# Substitutions in a minibinder against a response regulatory domain

The target is a response regulatory domain-containing protein from Actinomycetota.

Target sequence: MSQHPPLRVLVYSDDRDVRAAVLAALGARPHPDLPAFEYIECATEPVVLQHLDGKRPGGRPDLVILDGEAVPVGGLGIARQIKDEIFQAPPVLVLTGRPQDEWLATWSRAEAALPHPIDPLRLAETVIALARGVVAAA

Starting binder sequence: SEEEEALRRYLRENQEEFFRVLDRIWKKLKKDIKDPVKRIRLFDKYVEEYMSGRADVEEILEEIERLKNQ

The two are predicted to dock like this:
Amino acid sequence: MSQHPPLRVLVYSDDRDVRAAVLAALGARPHPDLPAFEYIECATEPVVLQHLDGKRPGGRPDLVILDGEAVPVGGLGIARQIKDEIFQAPPVLVLTGRPQDEWLATWSRAEAALPHPIDPLRLAETVIALARGVVAAA
Amino acid sequence: SEEEEALRRYLRENQEEFFRVLDRIWKKLKKDIKDPVKRIRLFDKYVEEYMSGRADVEEILEEIERLKNQ
Repeated sequence: MSQHPPLRVLVYSDDRDVRAAVLAALGARPHPDLPAFEYIECATEPVVLQHLDGKRPGGRPDLVILDGEAVPVGGLGIARQIKDEIFQAPPVLVLTGRPQDEWLATWSRAEAALPHPIDPLRLAETVIALARGVVAAA
Repeated sequence: SEEEEALRRYLRENQEEFFRVLDRIWKKLKKDIKDPVKRIRLFDKYVEEYMSGRADVEEILEEIERLKNQ
């Protein structure tokens, strides 16, 4: 039985079908050993940055999932901004589409990268692993 | 595709040079473009221009310098 508040998971894409696929793959409680997930859906990069700067109610997200194929701004520059500028930034997972996206994800210092189309099992495994790290550090 | 595999091979074989180029662009943007939203939008644009061969790194840095004064 979890005695911790939900993990706040930010999901960024301009494409609502991408966001829905992420939420569907993870669900409200991806693993019984973890707290429930509470999702923060963002369609634009300014809103992502506001959450990471702590300028939104509820504080910073605990884990960040960025769509590297989002338009007009993909998640890779956002990932680098987060890792450069946010003290003790949460772990970042980037969803990649182009070959350079995988390399940019590495350069950005995102903790993980997974390709489109979203494989729900791989996504869940990856996010569960990142979330375990968040819980352990808390 | 054959084009994607070729690009992956190129990036793997040239990792240090590519990261140096990205760092130069990003560092200049952080210095000269204070709005993080504008900075990120320009980064995406310039990386695409560089990867497509439409601009080299020196041209990108000069363009950022010009934008700094606007």

Every structure and outcome here is a model's prediction, with nothing measured in the laboratory.

## Round 1: Glu4 to Arg, Arg41 to His

Substituting the binder's Glu4 to Arg and Arg41 to His leaves predicted binding about the same. In helix 1, Arg4 gives up the contact Glu4 makes with target Pro99. In helix 3, Arg41 forms a salt bridge with target Glu45 and rests on Val73, whereas the shorter histidine only grazes Glu45. These original contacts appear dispensable here, and the starting design remains the baseline.

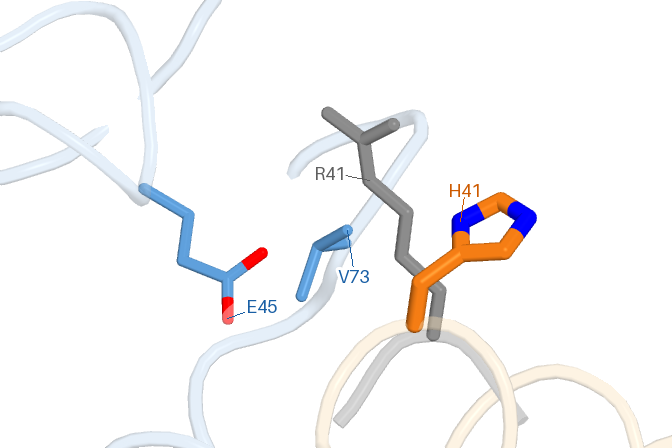
Arg41 to His beside target Glu45 and Val73, with the old side chain gray, the new one orange and target residues blue. The close-ups each come from a single predicted structure, whose polar contacts are dashed; the text counts only contacts that most of the models share.

## Round 2: Phe19 to Gln, Arg39 to Glu

With Phe19 to Gln and Arg39 to Glu, predicted binding is weaker. Phe19, in helix 2, lies against target Trp103, Thr106 and Trp107, while glutamine reaches only Trp107. In helix 3, Glu39 loses the arginine's hydrogen bond to target Gln81. The salt bridge from binder Lys30 to target Asp84 also disappears. Either substitution could be responsible, and neither is kept.

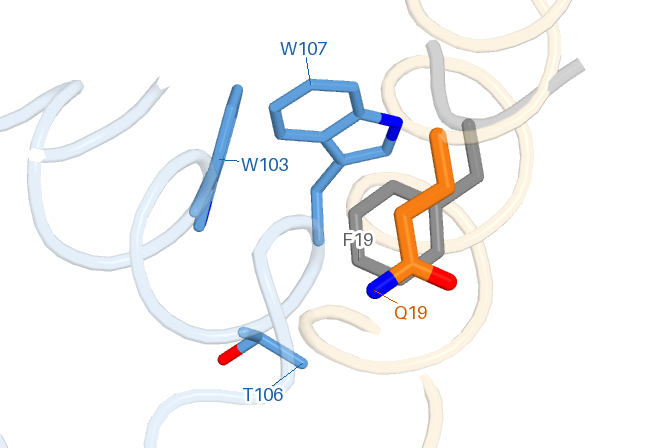
Phe19 to Gln, with target Trp103, Thr106 and Trp107.

## Round 3: Leu7 to Ala, Leu11 to Asn

Changing Leu7 to Ala and Leu11 to Asn is computed to be roughly neutral. Ala7 no longer reaches target Pro99, and Asn11 only brushes target Trp103, where leucine meets both Trp103 and Gln100. New contacts may compensate for these helix 1 losses: binder Asn14 meets target Trp103, and binder Glu48 pairs with target Arg98. The baseline is unchanged.

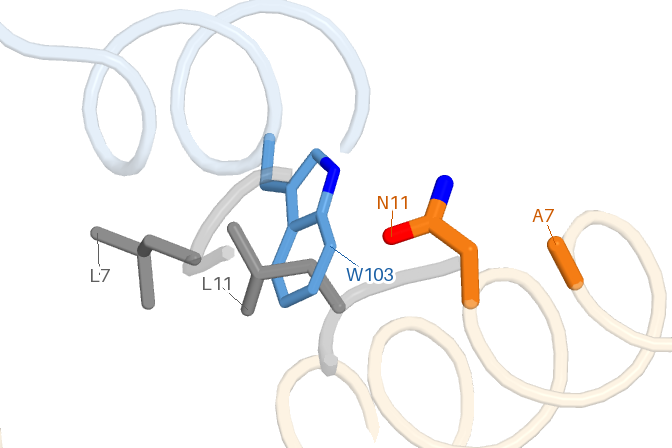
Leu7 to Ala and Leu11 to Asn with target Trp103, the old binder overlaid on the new pose.

## Round 4: Arg8 to Tyr, Pro36 to Thr

The pair Arg8 to Tyr and Pro36 to Thr is predicted to improve binding. Arg8, in helix 1, contacts target Pro99 and forms a salt bridge with Glu102. Tyrosine instead lies against target Trp103 and hydrogen bonds to it, to Asp101 and to the Gln100 backbone. A ring bearing a hydroxyl plausibly suits this mixed aromatic and polar patch.

In helix 3, Thr36 keeps the proline's contact with target Leu49 and adds Gln81, while binder Met51 now meets target Leu104. The credit cannot be divided, and both substitutions enter the baseline.

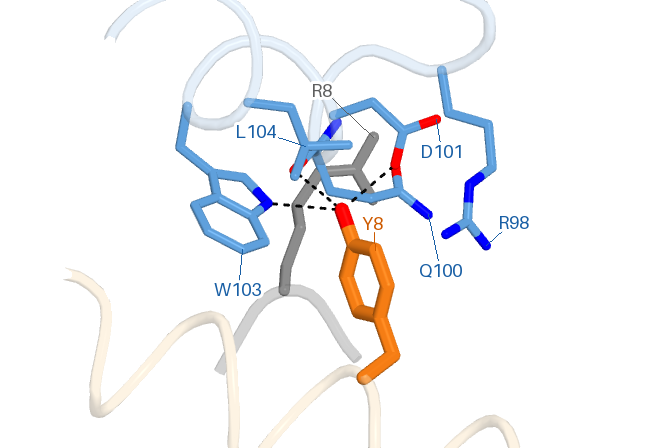
Arg8 to Tyr among target Gln100, Asp101 and Trp103, the old binder overlaid on the new pose.

## Round 5: Ile40 to Met, Asp44 to Glu

After Ile40 to Met and Asp44 to Glu, the design is far less likely to bind, by the model. In the baseline's helix 3, Ile40 sits among target Leu49, Gly77, Ile78 and Gln81, and Asp44 hydrogen bonds to the backbone of target Gly74. Longer side chains may fit poorly so near the target's main chain, but the variant cannot be placed reliably, so this is conjecture. Both are discarded.

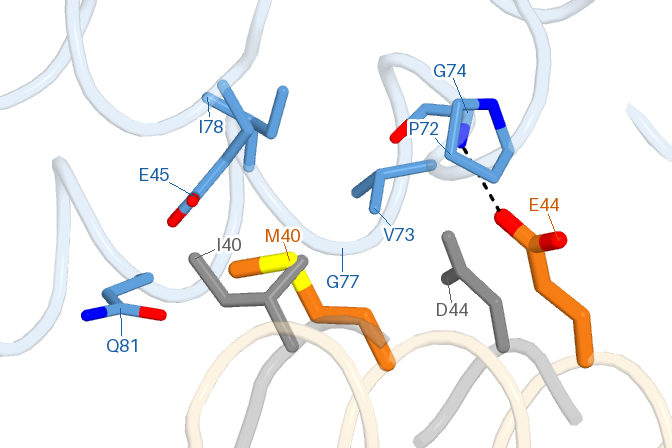
Ile40 to Met and Asp44 to Glu, with target Gly74, Gly77, Ile78 and Gln81.

## Round 6: Glu5 to Asn, Phe19 to Leu

Predicted affinity decreases sharply with Glu5 to Asn and Phe19 to Leu. Neutral Asn5, in helix 1, cannot keep the glutamate's salt bridge to target Arg98. Leu19 holds target Trp107 but releases Trp103 and Thr106. Binder Tyr8 also loses its hydrogen bonds to the target, so the cost may extend beyond the substituted sites. The baseline stands.

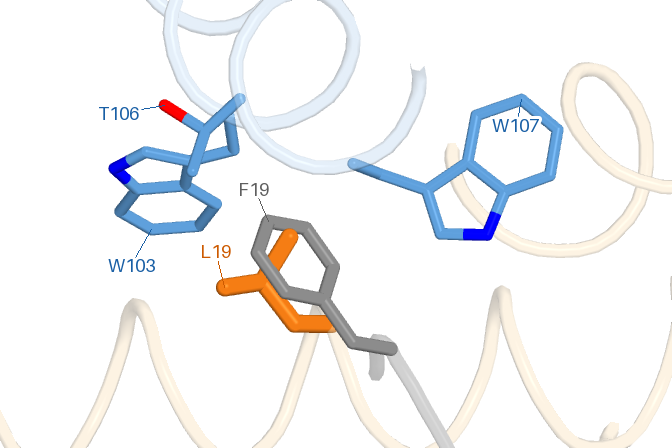
Phe19 to Leu, with target Trp103, Thr106 and Trp107.

## Round 7: Tyr8 to His, Arg12 to Phe

Substituting Tyr8 to His and Arg12 to Phe is computed to be highly unfavorable. Both original helix 1 residues lean on target Trp103, and neither replacement keeps a stable contact. Histidine may be too short to reproduce the tyrosine's hydrogen bonds, and binder Gln15 also leaves Trp103. Aromatic character alone seems insufficient here, and the pair is dropped.

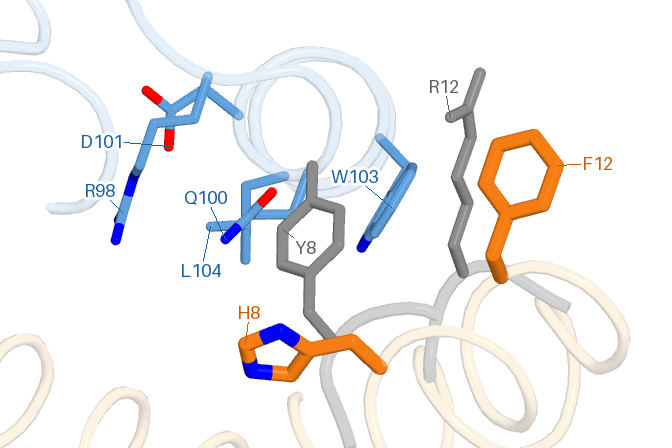
Tyr8 to His and Arg12 to Phe, with target Gln100, Asp101 and Trp103.

## Round 8: Phe19 to Tyr, Asp44 to Phe

With Phe19 to Tyr and Asp44 to Phe, predicted binding is much weaker. Tyr19 preserves the phenylalanine's contacts. Phe44 reaches target Leu76, Gly77 and Leu104, but its ring cannot hydrogen bond to the Gly74 backbone. Binder Tyr8 and Lys30 also lose some polar contacts. The added hydrophobic contact apparently fails to repay these losses, so the baseline is retained.

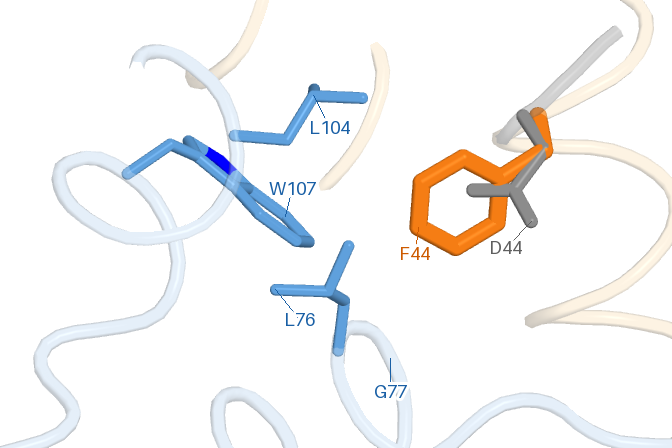
Asp44 to Phe near target Leu76, Gly77 and Leu104, the old binder overlaid on the new pose.

## Round 9: Leu11 to Glu, Ile40 to Gln

Changing Leu11 to Glu and Ile40 to Gln is predicted to impair binding. Position 11 stays at the fringe of target Trp103. Gln40 gains target Val73 and a hydrogen bond to the Gly77 backbone, but leaves Leu49 and Gln81. An amide may be costly in this largely nonpolar site, and binder Tyr8 loses its hydrogen bonds too. Neither substitution is kept.

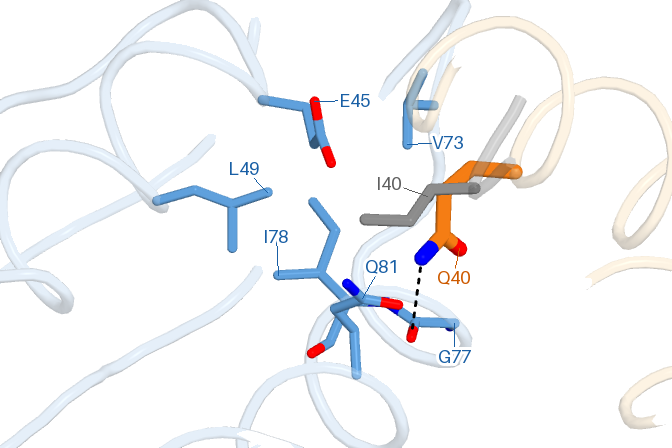
Ile40 to Gln among target Leu49, Val73, Gly77, Ile78 and Gln81.

## Round 10: Phe18 to Leu, Val37 to Thr

Predicted affinity is essentially unchanged by Phe18 to Leu and Val37 to Thr. Leu18, in helix 2, maintains contact with target Trp103. Thr37, in helix 3, trades the valine's contact with target Pro46 for a hydrogen bond to Glu45. Binder Tyr8 again loses its hydrogen bonds, so that loss is not always decisive. New contacts, such as binder Leu22 with target Leu104, may offset it. The baseline stays.

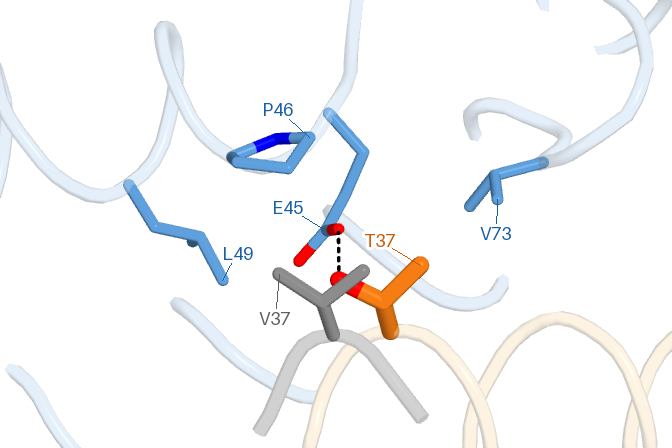
Val37 to Thr, with target Glu45 and Pro46.

## Round 11: Leu11 to Gln, Phe18 to Met

Leu11 to Gln with Phe18 to Met makes the design much less likely to bind, by the model. Gln11 loses a marginal contact with target Trp103, while Met18 still lies against that ring. Binder Tyr8 loses its hydrogen bonds, but round 10 tolerates this, so the contacts do not explain the size of the drop. Both are set aside.

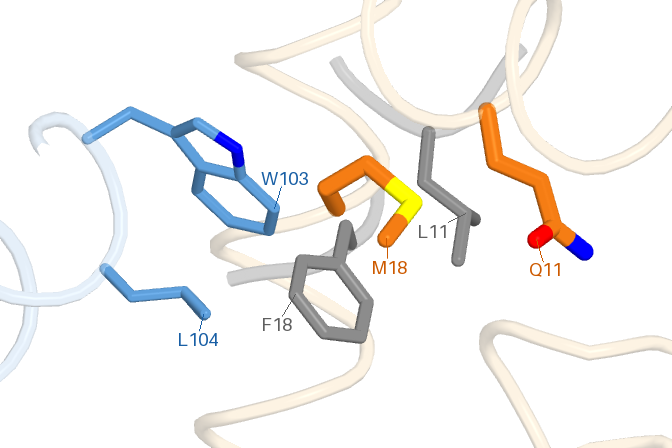
Leu11 to Gln and Phe18 to Met, with target Trp103 and Leu104.

## Round 12: Phe19 to Asn, Ile40 to Leu

With Phe19 to Asn and Ile40 to Leu, predicted affinity increases greatly. Asn19 leaves target Trp103 and only skims Thr106 and Trp107, so a large ring is not required at this position. Leu40 retains target Leu49, Gly77 and Ile78 and exchanges Gln81 for Val73.

Leucine branches farther from the backbone than isoleucine and may fit this nonpolar surface better. However, neither substitution is tested alone, and the contacts do not fully explain so large a gain. Both join the baseline.

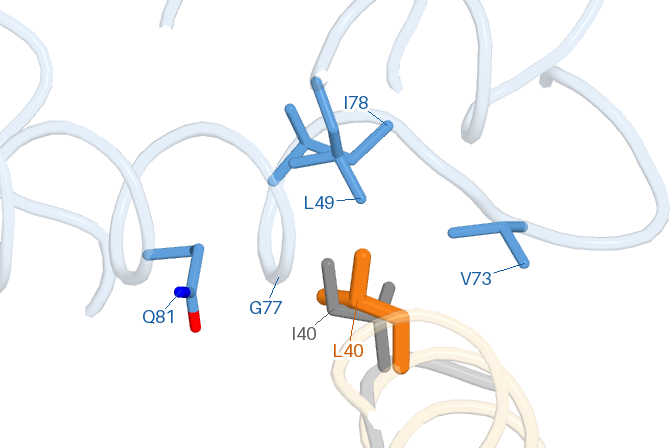
Ile40 to Leu among target Leu49, Val73, Gly77, Ile78 and Gln81.

## Round 13: Val37 to Ser, Val47 to Leu

Predicted binding is stronger after Val37 to Ser and Val47 to Leu, both in helix 3. Val37 rests against target Glu45 and Pro46, whereas serine offers Glu45 a hydrogen bond. Leu47 just reaches target Leu76, where valine has no lasting contact. Meanwhile binder Arg41 loses its salt bridge to Glu45.

A hydroxyl suits a carboxylate neighbor, but Thr37 makes the same bond in round 10 without a net gain, so the bond may be only part of the reason. Both substitutions are carried forward.

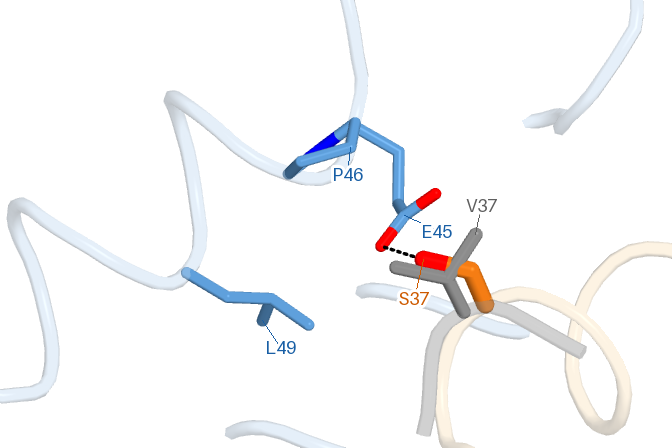
Val37 to Ser, with target Glu45, Pro46 and Leu49.

## Round 14: Leu11 to Asn, Arg41 to Glu

Combining Leu11 to Asn with Arg41 to Glu is computed to be strongly unfavorable. The contacts reveal little: position 11 still grazes target Trp103, and position 41 grazes target Val73 and now Pro72. Since Asn11 is tolerated in round 3, the charge reversal is the likelier cause, perhaps through repulsion from target Glu45. The baseline holds.

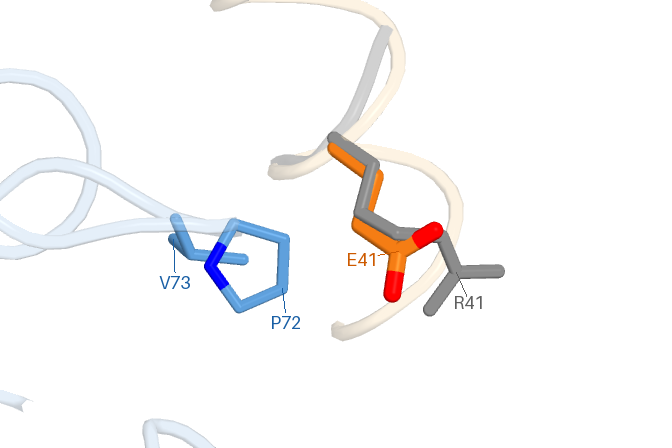
Arg41 to Glu, with target Pro72 and Val73.

## Round 15: Leu11 to Asn, Gln15 to Pro

With Leu11 to Asn and Gln15 to Pro, the design is about as likely to bind, by the model. Pro15, in helix 2, loses the glutamine's contact with target Trp103, while Asn11 settles against that ring and may compensate. The pair is not adopted, but its tolerance of Asn11 further implicates Glu41 in round 14.

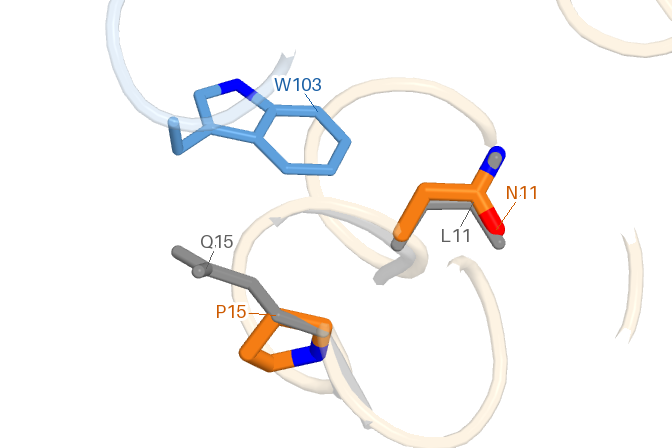
Leu11 to Asn and Gln15 to Pro, with target Trp103.

## Round 16: Asp44 to Ser, Met51 to Val

Predicted affinity decreases with Asp44 to Ser and Met51 to Val. Ser44 keeps the hydrogen bond to the target's Gly74 backbone but loses Val73. Farther along helix 3, Met51 spans target Trp103 and Leu104, and valine reaches neither. Both replacements are shorter, suggesting that lost reach matters at one or both sites. Neither is kept.

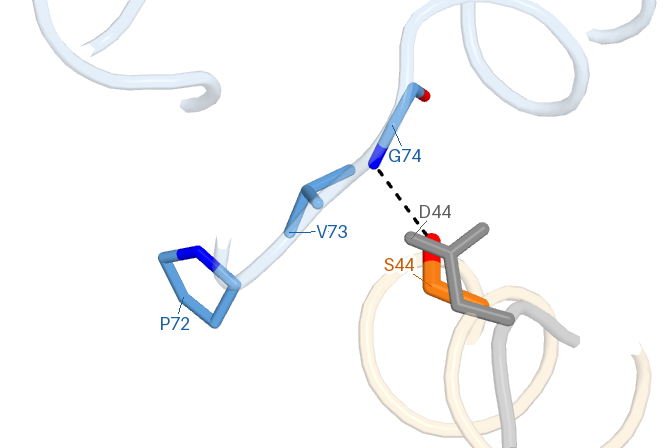
Asp44 to Ser, with target Pro72, Val73 and Gly74.

## Round 17: Leu11 to Ile, Phe43 to Ser

Substituting Leu11 to Ile and Phe43 to Ser is predicted to impair binding severely. Position 11 remains marginal. Phe43, in helix 3, covers target Gly77 and Trp107, whereas serine scarcely reaches Trp107. Glycine leaves room for a bulky partner, so removing the ring probably opens a gap. Binder Tyr8 also loses target Gln100 and Asp101. The baseline is retained.

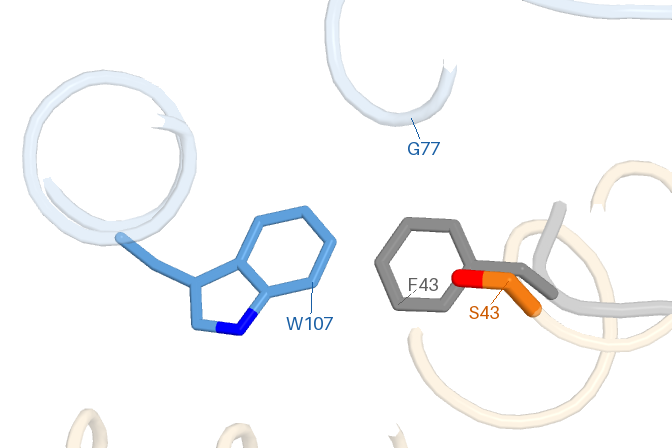
Phe43 to Ser, with target Gly77 and Trp107.

## Round 18: Leu11 to Gln, Arg41 to Gln

After Leu11 to Gln and Arg41 to Gln, predicted binding is far weaker. Gln11 still brushes target Trp103, and Gln41 makes fuller contact with target Val73 than arginine does, so local contacts do not explain the result. Binder Tyr8 does lose target Gln100 and Asp101. Gln11 also appears in round 11, making it a suspect without isolating it. Both are dropped.

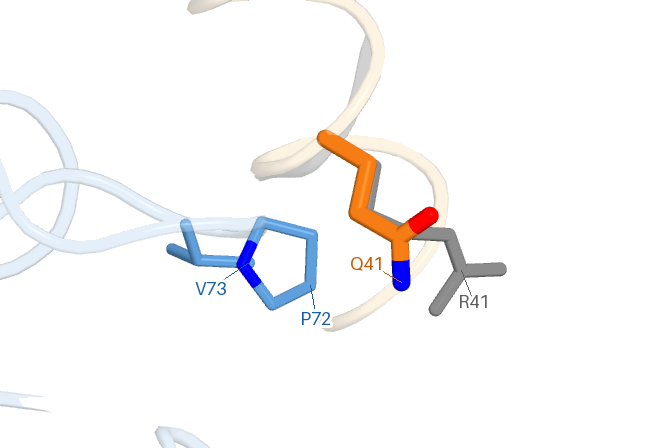
Arg41 to Gln, with target Pro72 and Val73.

## Round 19: Trp26 to Gln, Thr36 to Val

Trp26 to Gln with Thr36 to Val is computed to be very unfavorable. Trp26, in helix 2, lies across target Arg80, Gln81 and Trp107 and hydrogen bonds to Asp84. Glutamine keeps all but Gln81, though it offers much less surface. Val36 loses target Leu49, and binder Tyr8 loses its hydrogen bonds. The missing indole ring is a plausible but unisolated cause, and the baseline stands.

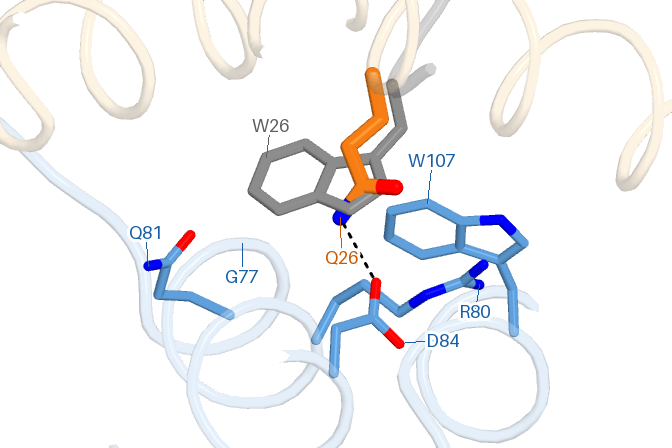
Trp26 to Gln among target Arg80, Gln81, Asp84 and Trp107.

## The resulting design

The best design is the baseline set in round 13, carrying Arg8 to Tyr, Phe19 to Asn, Pro36 to Thr, Val37 to Ser, Ile40 to Leu and Val47 to Leu. Its predicted binding is far stronger than the starting design's, and its interface is modelled with confidence.

Final binder sequence: SEEEEALYRYLRENQEEFNRVLDRIWKKLKKDIKDTSKRLRLFDKYLEEYMSGRADVEEILEEIERLKNQ

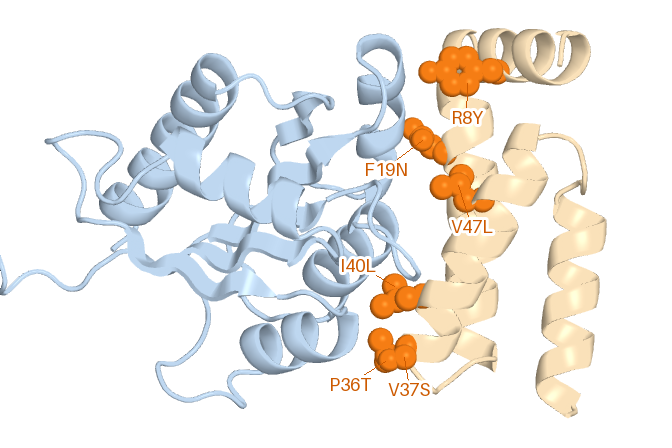
The whole final complex, with the target pale blue, the binder pale orange and side chains that differ from the start as orange spheres.

## What this target wants from a binder

The predictions favor covering the target's Trp103 and Trp107. Binder Tyr8, Arg12, Gln15, Phe18 and Met51 surround Trp103, with the tyrosine adding hydrogen bonds. Binder Leu22, Trp26 and Phe43 supply bulky hydrophobic surfaces around Trp107, and leucine is the favored residue at position 40, against target Val73, Gly77 and Ile78.

Around this core, the favored design matches polar groups. Binder Asp23 pairs with target Arg80, and binder Lys30 with target Asp84 and Glu85. Binder Ser37, Arg39 and Asp44 hydrogen bond to the target's Glu45, Gln81 and Gly74 backbone, respectively. Binder position 19 can be small and polar.

Because the substitutions come in pairs, single-site cautions remain inferences. The predictions argue against shrinking binder Tyr8, Trp26, Phe43 or Met51, placing a long or polar side chain at 40, enlarging Asp44, or introducing negative charge at 39 or 41.